# Fitting a minibinder to an Emiliania huxleyi LYR domain protein

This site asks a binder to cover aromatic and aliphatic side chains while accommodating the amides, histidines and charges of both signs that lie among them. It is a mostly helical surface on the Complex 1 LYR protein domain-containing protein of Emiliania huxleyi.

Target sequence: MSAPPLTLYKQLMREAKRFQNYNFREYAIRHVRDDFRRNAGLQGESAARELEHGRLELEKLRRMATGKHAMED

Starting minibinder, 87 residues: MKKEVKKVLREVLKKIEKSELAKTDKEIKFFRRNIKVVLKIKDKEKFIQGLDFLKFMGETELKKSGNSEEAKEIFRALAKILEKYLS

A model of the two together, with the target as the first chain:
């Protein structure tokens, strides 16, 4: 397990900062920071699991920040 | 569909306002405030973004330890219903 958590953190933070709504942006920024701190000491399979979860969150934040969703589908 | 989703948001708000958690739980207070914000959004794209944010918050809070069963029920209810309306 060697994926760079710092790179993912920077990507997540970049997406969190794209929210136009102040309250949403502040929550997203806080969540990304708190998760990074909480997970900083993880190793092995626990660290891998949290990296995978973080990549899924990145996809969600990217989708949310664009504001494009097929609600009518 | 927008009218239908707003009805769900108001039902979740009523559940929160009946709960002691509305006074005692920091994240439930924030969740409540943001549901009210989303209900006021006029722009369709920003409204959908707001719904997606609420779903994200609910899912995120459900993964955290330490929530009471009542708090989990609140977060779960909105996250699951909004999943039906969001892809």
């Amino acid at each position: 397990m060697s994926a760079p958590p710092l790179t993912l953190y920077k990507q997540l933070m970049r997406e969190a900062k794209r929210f136009q709504n102040y309250n949403f942006r502040e929550y997203a920024i806080r969540h990304v920071r708190d998760d990074f701190r909480r997970n900083a000491g993880l190793q092995g399979e626990s660290a891998a699991r949290e990296l995978e979860h973080g990549r899924l969150e990145l996809e969600k934040l990217r989708r949310m920040a664009t504001g494009k969703h097929a609600m009518e589908d | 569909m927008k009218k239908e989703v707003k009805k769900v948001l108001r039902e979740v708000l009523k559940k929160i306002e009946k709960s002691e958690l509305a006074k005692t739980d920091k994240e439930i207070k924030f969740f409540r405030r943001n549901i009210k914000v989303v209900l006021k959004i006029k722009d369709k794209e920003k409204f959908i973004q707001g719904l997606d944010f609420l779903k994200f918050m609910g899912e995120t809070e459900l993964k955290k330890s330490g929530n009471s069963e009542e708090a989990k029920e609140i977060f779960r209810a909105l996250a699951k219903i909004l999943e039906k309306y969001l892809s």

All structures and changes in binding here come from computation, not experiment.

The binder lays helices 3 and 4 across target Phe24, Tyr27, Leu61 and Met64, with salt bridges to target Arg30, Lys60 and Arg63. Each variant is made from the parent, meaning the best design so far, and is compared with it. Edits are always in the binder, and target residues are labelled as such.

## 1. Arg33→Lys

Arg33, on helix 3, only grazes target Asn23 and is exchanged for another basic residue. Predicted affinity is about the same, and the starting design remains the parent. Lysine makes the same marginal contact, so the guanidinium group probably contributes little.

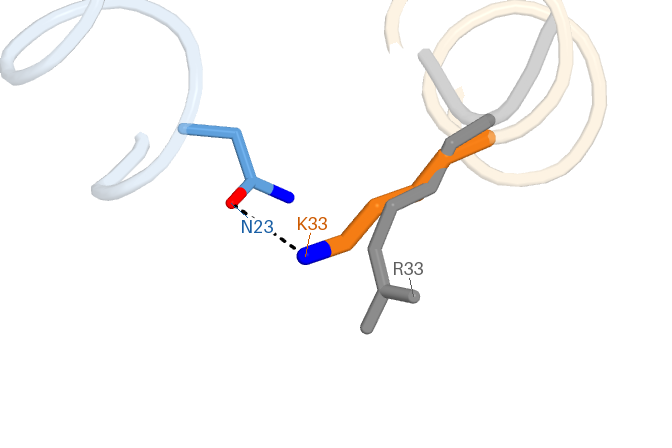
Arg33→Lys beside target Asn23, with the old side chain gray, the new one orange and the target blue. Dashes in these pictures mark polar contacts in a single prediction; only those that persist from model to model count as bonds in the text.

## 2. Lys44→Tyr/Ile48→Ser

On helix 4, Lys44 has no steady partner, while Ile48 rests against target Met71. The pair leaves predicted affinity essentially unchanged and is not kept. Tyr44 and Ser48 both touch target Met71, so the new ring may make up for the nonpolar surface lost with isoleucine.

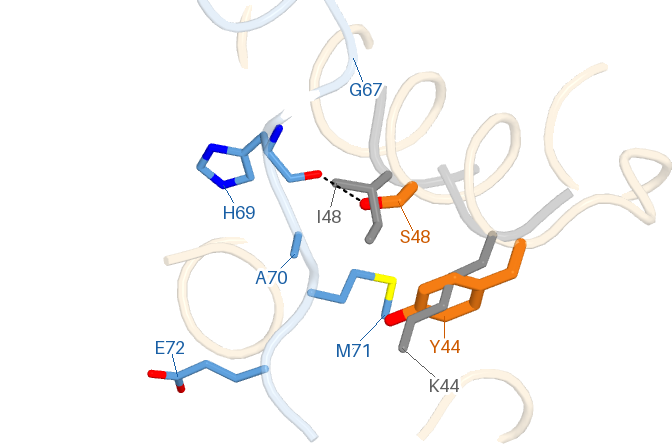
Lys44→Tyr/Ile48→Ser near target His69, Ala70 and Met71.

## 3. Phe56→Trp

Phe56, on helix 4, sits among target Tyr27, His31, Leu61 and Met64. With a larger aromatic ring here, predicted affinity rises, and the variant becomes the parent.

Trp56 keeps those contacts, reaches target Ala28 and hydrogen-bonds to target Glu57. The indole probably fills the space more completely, and its NH gives the nearby carboxylate a donor that phenylalanine lacks.

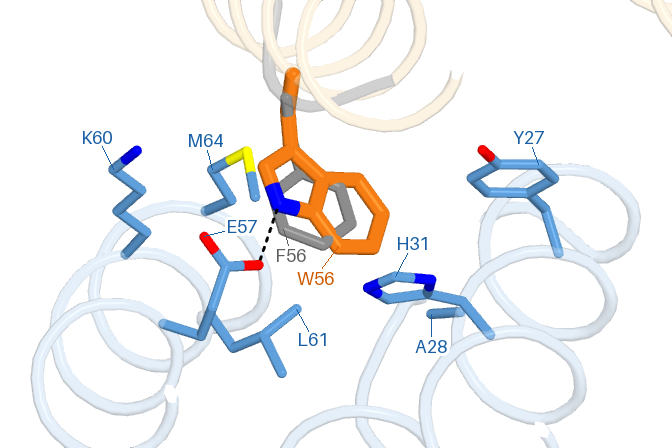
Phe56→Trp among target Tyr27, Ala28, His31, Glu57, Leu61 and Met64.

## 4. Gln49→Asn

In the parent, Gln49 on helix 4 just brushes target Gly67. Shortening it by a methylene makes no appreciable difference to predicted affinity, so glutamine stays.

Asn49 lies against target Met64 and hydrogen-bonds to its backbone, while helix 3 gains contacts with target Asn23, Glu26 and Arg30. The new hydrogen bond may merely repay the cost of taking its polar groups out of water.

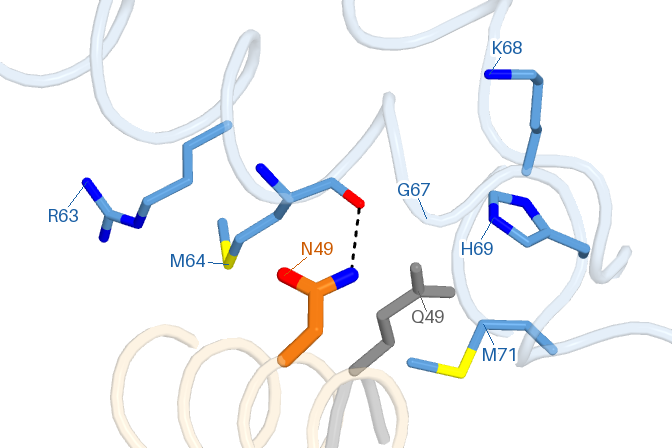
Gln49→Asn with target Met64, Gly67 and His69.

## 5. Arg33→Thr/Asn34→Trp/Trp56→Ile/Glu61→Phe

On helix 3, Arg33 skims target Asn23 and Asn34 leans on target Phe24. On helix 4, Trp56 lies between target Tyr27 and Leu61, and Glu61 hydrogen-bonds to that tyrosine. Predicted affinity falls sharply, and the parent stands.

No reliable binding arrangement emerges. Losing the indole, removing the glutamate's hydrogen bond and adding bulk at position 34 could each contribute.

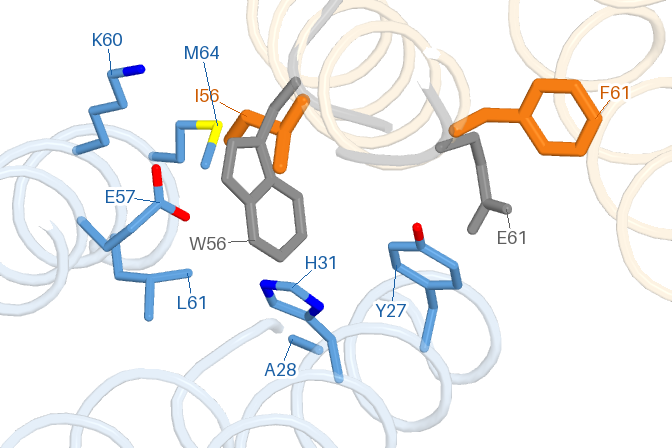
Trp56→Ile/Glu61→Phe laid onto the parent's pose, near target Tyr27, His31 and Glu57.

## 6. Asn34→Leu

Asn34, against target Phe24, gives way to a nonpolar residue of similar size. Predicted affinity holds level, and the edit is not carried forward.

Leu34 touches target Asn23 as well as Phe24, and binder Phe30 trades its contact with target Asn23 for target Glu26. The position seems to tolerate either a neutral amide or a modest hydrocarbon.

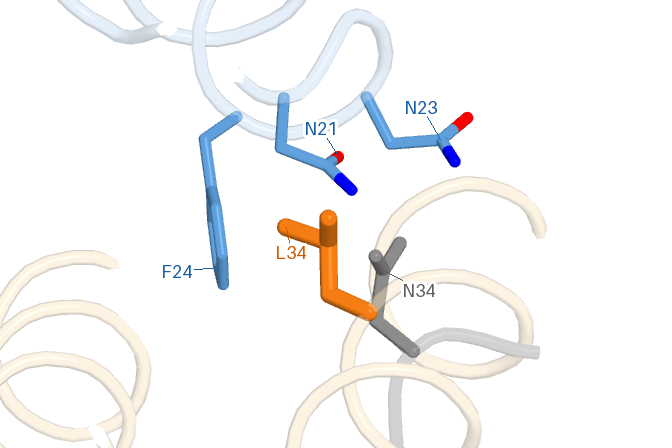
Asn34→Leu beside target Asn21, Asn23 and Phe24.

## 7. Phe30→Gln/Gln49→Leu

Phe30, on helix 3, covers target Asn23 and Tyr27, while Gln49 has only a glancing contact with target Gly67. Together the edits bring a large fall in predicted affinity and are discarded.

The binder cannot be placed with confidence, so contacts offer no explanation. One edit removes a ring and the other an amide near target backbone, and this variant cannot separate their effects.

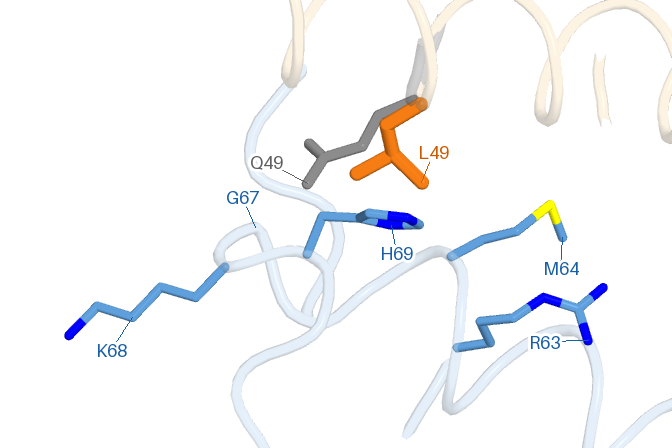
Gln49→Leu overlaid on the parent's pose, with target Met64, Gly67 and His69.

## 8. Gln49→Ser

Gln49, just within reach of target Gly67, becomes a short hydroxyl-bearing residue. Predicted affinity falls, and the parent is retained.

Ser49 still grazes that glycine, and contacts appear elsewhere, including a salt bridge from binder Arg33 to target Glu26. These do not explain the loss, although the tolerance of asparagine suggests that an amide suits the position.

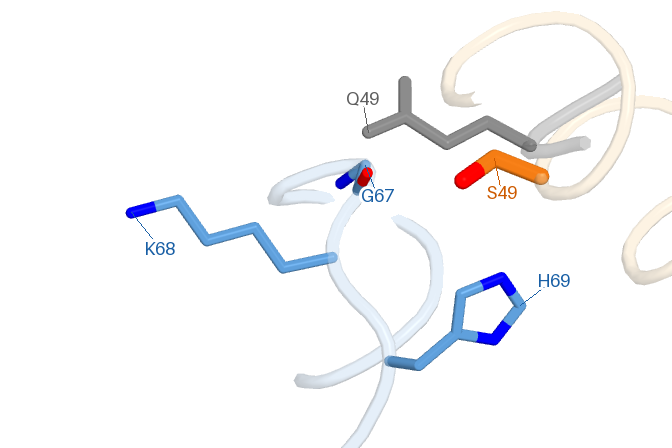
Gln49→Ser near target Gly67, Lys68 and His69.

## 9. Gln49→Arg

The same glutamine beside target Gly67 now becomes long and positively charged. The result is a fall in predicted affinity, so Gln49 stays.

Arg49 makes fuller contact with the glycine, and binder Phe30 exchanges target Asn23 for target Glu26 and Arg30. A positive charge near target Arg63 and Lys68 may cost more than the added packing returns.

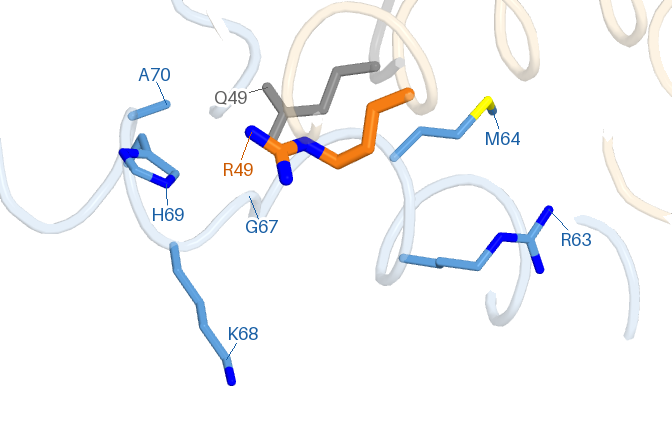
Gln49→Arg with target Arg63, Gly67 and Lys68.

## 10. Glu27→Arg/Arg33→Gln

Glu27, on helix 3, forms a salt bridge with target Arg30, and Arg33 scarcely meets target Asn23. Predicted affinity shows little change, and neither edit is adopted.

Arg27 has no steady partner, and Gln33 remains at the margin. Either the bridge matters little in this parent, or removing the positive charge at position 33 offsets the charge reversal.

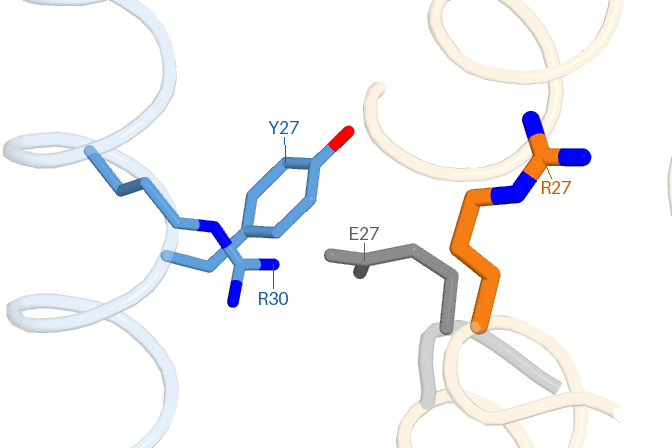
Glu27→Arg beside target Tyr27 and Arg30.

## 11. Glu45→Ile

Glu45, on helix 4, lightly touches target Lys68. When a branched hydrocarbon replaces it, predicted affinity falls, and the glutamate is kept. Ile45 makes no lasting target contact. The acid may supply an attraction to the lysine that needs no close packing.

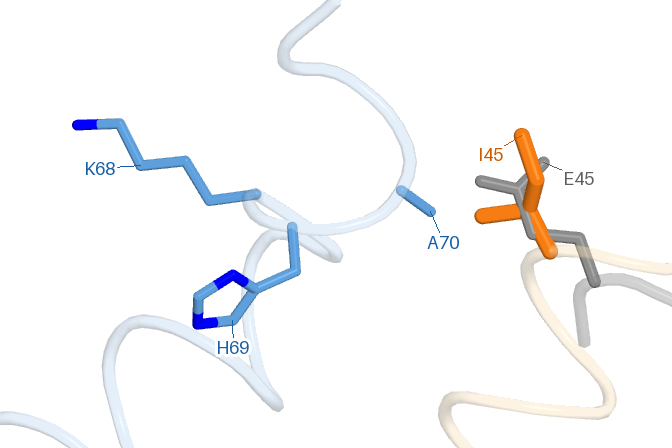
Glu45→Ile near target Lys68, His69 and Ala70.

## 12. Phe30→Gln/Arg33→Lys

Phe30 lies over target Asn23 and Tyr27, with Arg33 at the edge of that asparagine. Predicted affinity rises, and both edits enter the parent.

Gln30 hydrogen-bonds to the backbone of target Asn23 and still meets target Tyr27, while Lys33 stays peripheral. Binder Lys26, Glu27 and Asn34 gain packing against target Arg30, Tyr27 and Asn23, respectively. Arg33→Lys alone is neutral in the starting design, so Gln30 is the likelier contributor, though it is not tested alone. The result also points toward Leu49 as the liability in variant 7.

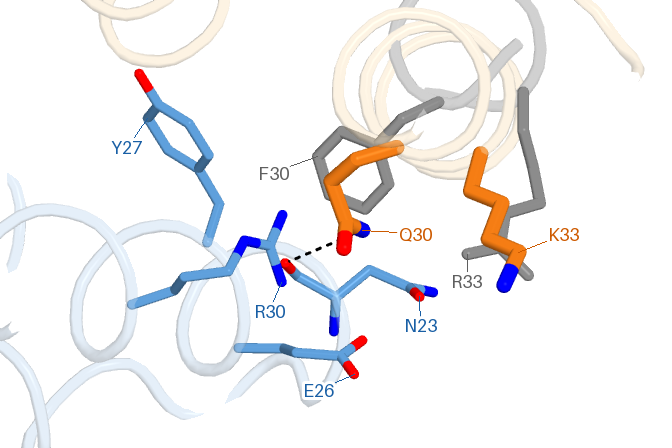
Phe30→Gln/Arg33→Lys with target Asn23, Glu26, Tyr27 and Arg30.

## 13. Glu27→Ile/Gln30→Phe/Lys46→Asp/Trp56→Phe

Glu27 pairs with target Arg30, Gln30 bonds to the backbone of target Asn23, and Trp56 bonds to target Glu57. Each also touches target Tyr27, whereas Lys46 on helix 4 has no steady contact. Predicted affinity falls steeply, and the edits are dropped.

The model finds no dependable placement for this binder. Removing polar anchors from both helices at once is a plausible cause.

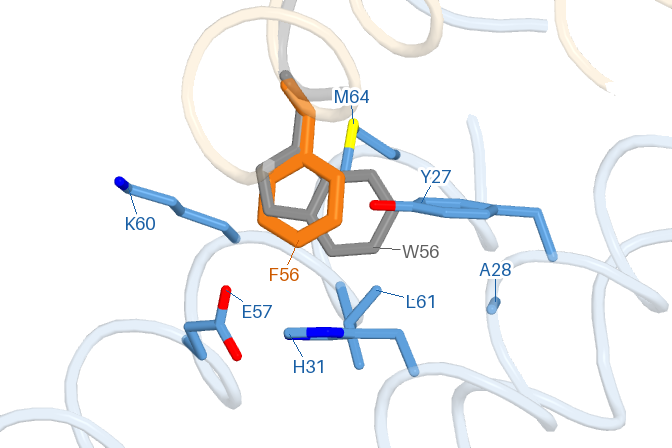
Trp56→Phe superimposed on the parent's pose, among target Tyr27, His31, Glu57 and Met64.

## 14. Val37→Asp/Asp52→Glu

Val37, on helix 3, contacts target Asn21, Asn23 and Phe24. Asp52, on helix 4, bridges to target Arg63 and touches target Met64. A rise in predicted affinity makes this variant the parent.

Asp37 hydrogen-bonds to target Asn21 and Asn23, while Glu52 keeps its predecessor's partners. A carboxylate probably suits those amides better than valine does, but the longer reach at position 52 may also help.

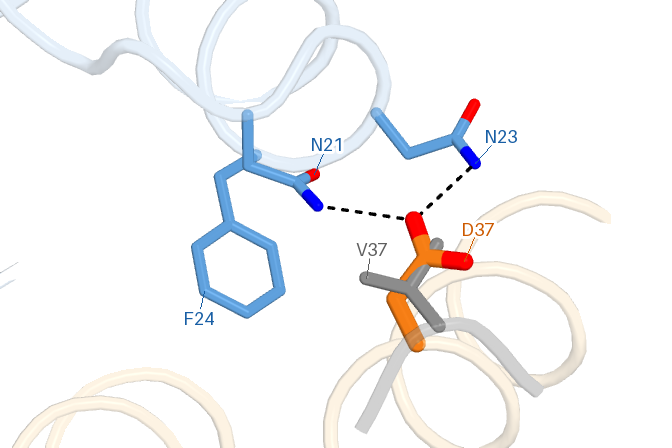
Val37→Asp beside target Asn21, Asn23 and Phe24.

## 15. Glu27→Arg/Gln30→Arg/Asn34→Asp/Ile41→Val

Glu27 and Gln30 both engage target Tyr27 and Arg30, and Gln30 also bonds to target Asn23. Asn34 meets target Asn23 and Phe24, while the loop residue Ile41 has no steady partner. Predicted affinity falls far below that of the parent, which stays.

The binder shifts. Arg27 loses the salt bridge, and binder Arg30 keeps the backbone hydrogen bond but sits close to target Arg30. Asp34 retains only target Phe24, Val41 stays unengaged, and binder Asp37 loses its bond to target Asn21. Charge repulsion plausibly helps to unseat helix 3.

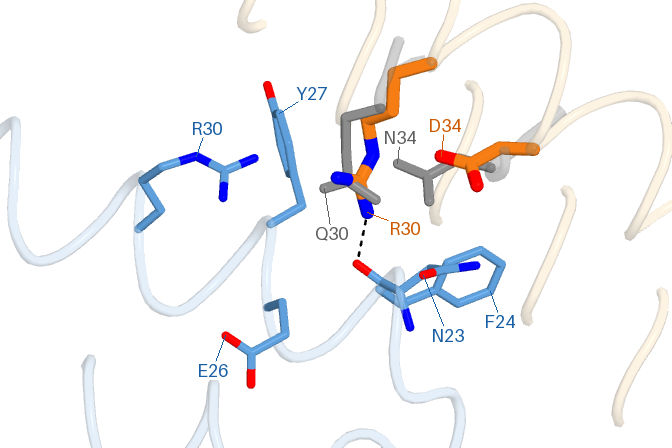
Gln30→Arg/Asn34→Asp with target Asn23, Phe24, Tyr27 and Arg30.

## 16. Asn34→Lys/Phe53→Gln

Asn34 rests on target Asn23 and Phe24, and Phe53 on helix 4 nestles among target Phe19, Phe24, Tyr27 and Met64. The fall in predicted affinity is large, and neither edit is kept.

In a shifted pose, Gln53 no longer reaches target Phe19 or Tyr27, Lys34 touches only target Phe24, and binder Gln30 loses its backbone hydrogen bond. An amide is probably a poor substitute for a ring in this aromatic cluster, though the lysine may share responsibility.

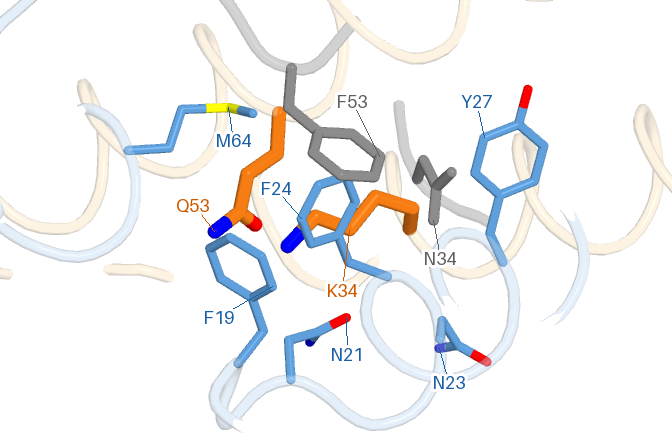
Asn34→Lys/Phe53→Gln among target Phe19, Asn23, Phe24, Tyr27 and Met64.

## 17. Lys40→Arg/Gln49→Arg/Trp56→Tyr/Glu59→Arg

Lys40 on helix 3 has no steady contact. On helix 4, Gln49 now meets target His69, Trp56 spans target Tyr27, Ala28, His31, Leu61 and Met64, and Glu59 grazes target Lys60. Predicted affinity falls heavily, leaving the parent in place.

Tyr56 preserves the hydrogen bond to target Glu57 but loses target Tyr27, Ala28 and His31. Arg49 approaches the like charge of target Arg63, and Arg40 and Arg59 find no partners. Reduced packing and added positive charge may both be costly.

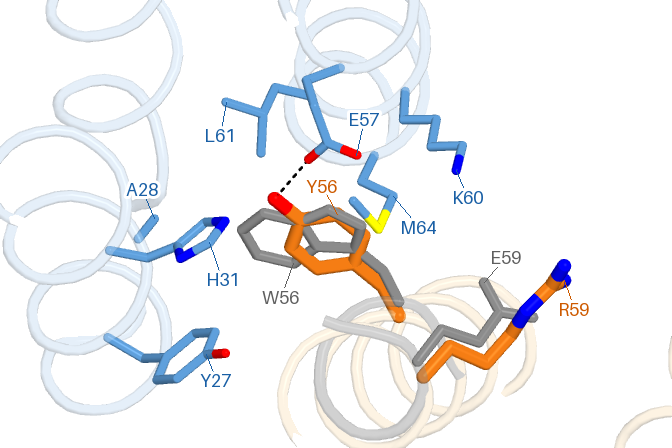
Trp56→Tyr/Glu59→Arg near target Tyr27, His31, Glu57 and Lys60.

## 18. Lys2→Met/Gln49→Asn/Lys63→Arg/Ser87→Asn

Lys2 on helix 1 and the terminal Ser87 make no steady target contact. On helix 4, Gln49 touches target His69 and Lys63 hydrogen-bonds to target His53. Predicted affinity rises, and all four edits are carried forward.

Asn49 lies against target Met64 and His69 and hydrogen-bonds to their backbones. Binder Arg63 keeps the bond to target His53, packs against it and adds a salt bridge to target Glu50. Met2 and Asn87 remain unengaged. The helix 4 edits are the likely contributors, but neither is isolated here, and Asn49 alone is neutral in an earlier parent.

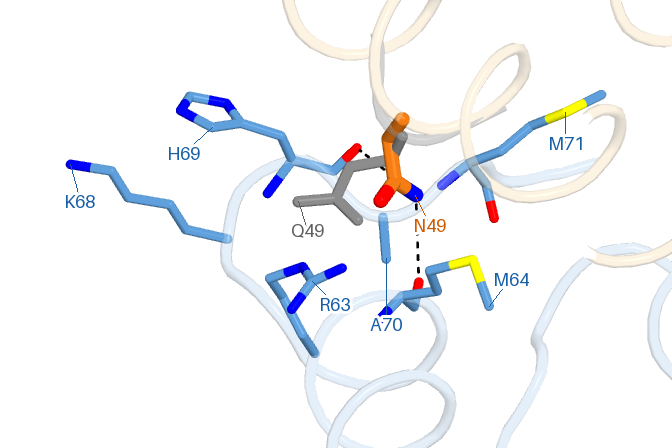
Gln49→Asn with target Arg63, Met64, His69 and Met71.

## 19. Glu27→Arg

Glu27 lies against target Tyr27 and pairs with target Arg30. With its charge reversed, predicted affinity falls, so the glutamate stays.

Arg27 makes no steady contact, and binder Lys26 also loses touch with target Arg30. The missing salt bridge probably matters here. Because the same edit is tolerated in variant 10, its cost seems to depend on neighbouring residues, which there include binder Phe30 and Gln33.

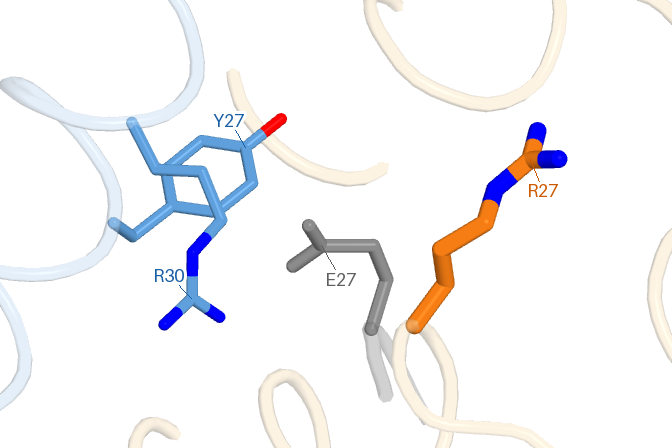
Glu27→Arg near target Tyr27 and Arg30.

## The resulting design

Variant 18 is the best overall, with predicted affinity far above that of the start. It carries Lys2→Met/Phe30→Gln/Arg33→Lys/Val37→Asp/Gln49→Asn/Asp52→Glu/Phe56→Trp/Lys63→Arg/Ser87→Asn, and its interface is modelled with confidence.

Final sequence: MMKEVKKVLREVLKKIEKSELAKTDKEIKQFRKNIKDVLKIKDKEKFINGLEFLKWMGETELRKSGNSEEAKEIFRALAKILEKYLN

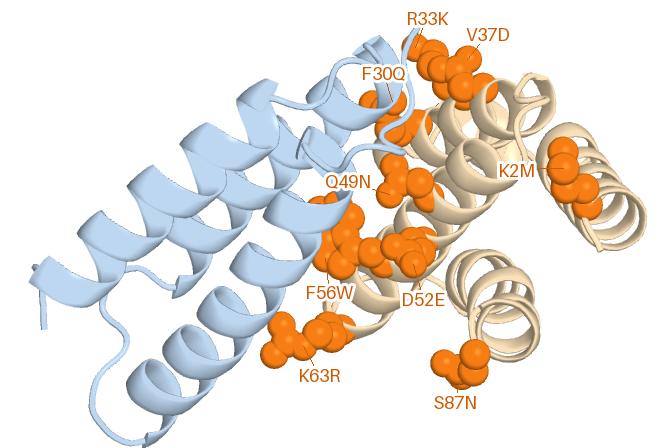
The whole final complex, with the target pale blue, the binder pale orange and side chains that differ from the start as orange spheres.

## What this target wants from a binder

The predictions favor an aromatic centre on helix 4. Tryptophan at position 56 has the clearest support, packing between target Tyr27, His31, Leu61 and Met64 while bonding to target Glu57. Beside it, Phe53 meets target Phe19, Phe24 and Tyr27.

Around that centre they favor matched polar groups, although this evidence comes mostly from combined edits. On helix 3, these are an acid at 27 for target Arg30, glutamine at 30 for the backbone of target Asn23, and aspartate at 37 for target Asn21 and Asn23. On helix 4, they are an acid at 45, an amide at 49 for the target backbone, an acid at 52 for target Arg63, and arginine at 63 for target Glu50 and His53.

Binder position 33 appears permissive, and position 34 accepts asparagine or leucine. The predictions argue against smaller side chains at 56, a polar replacement at 53, a hydrocarbon at 45, loss of the amide at 49, and new positive charge facing target Arg30 or Arg63.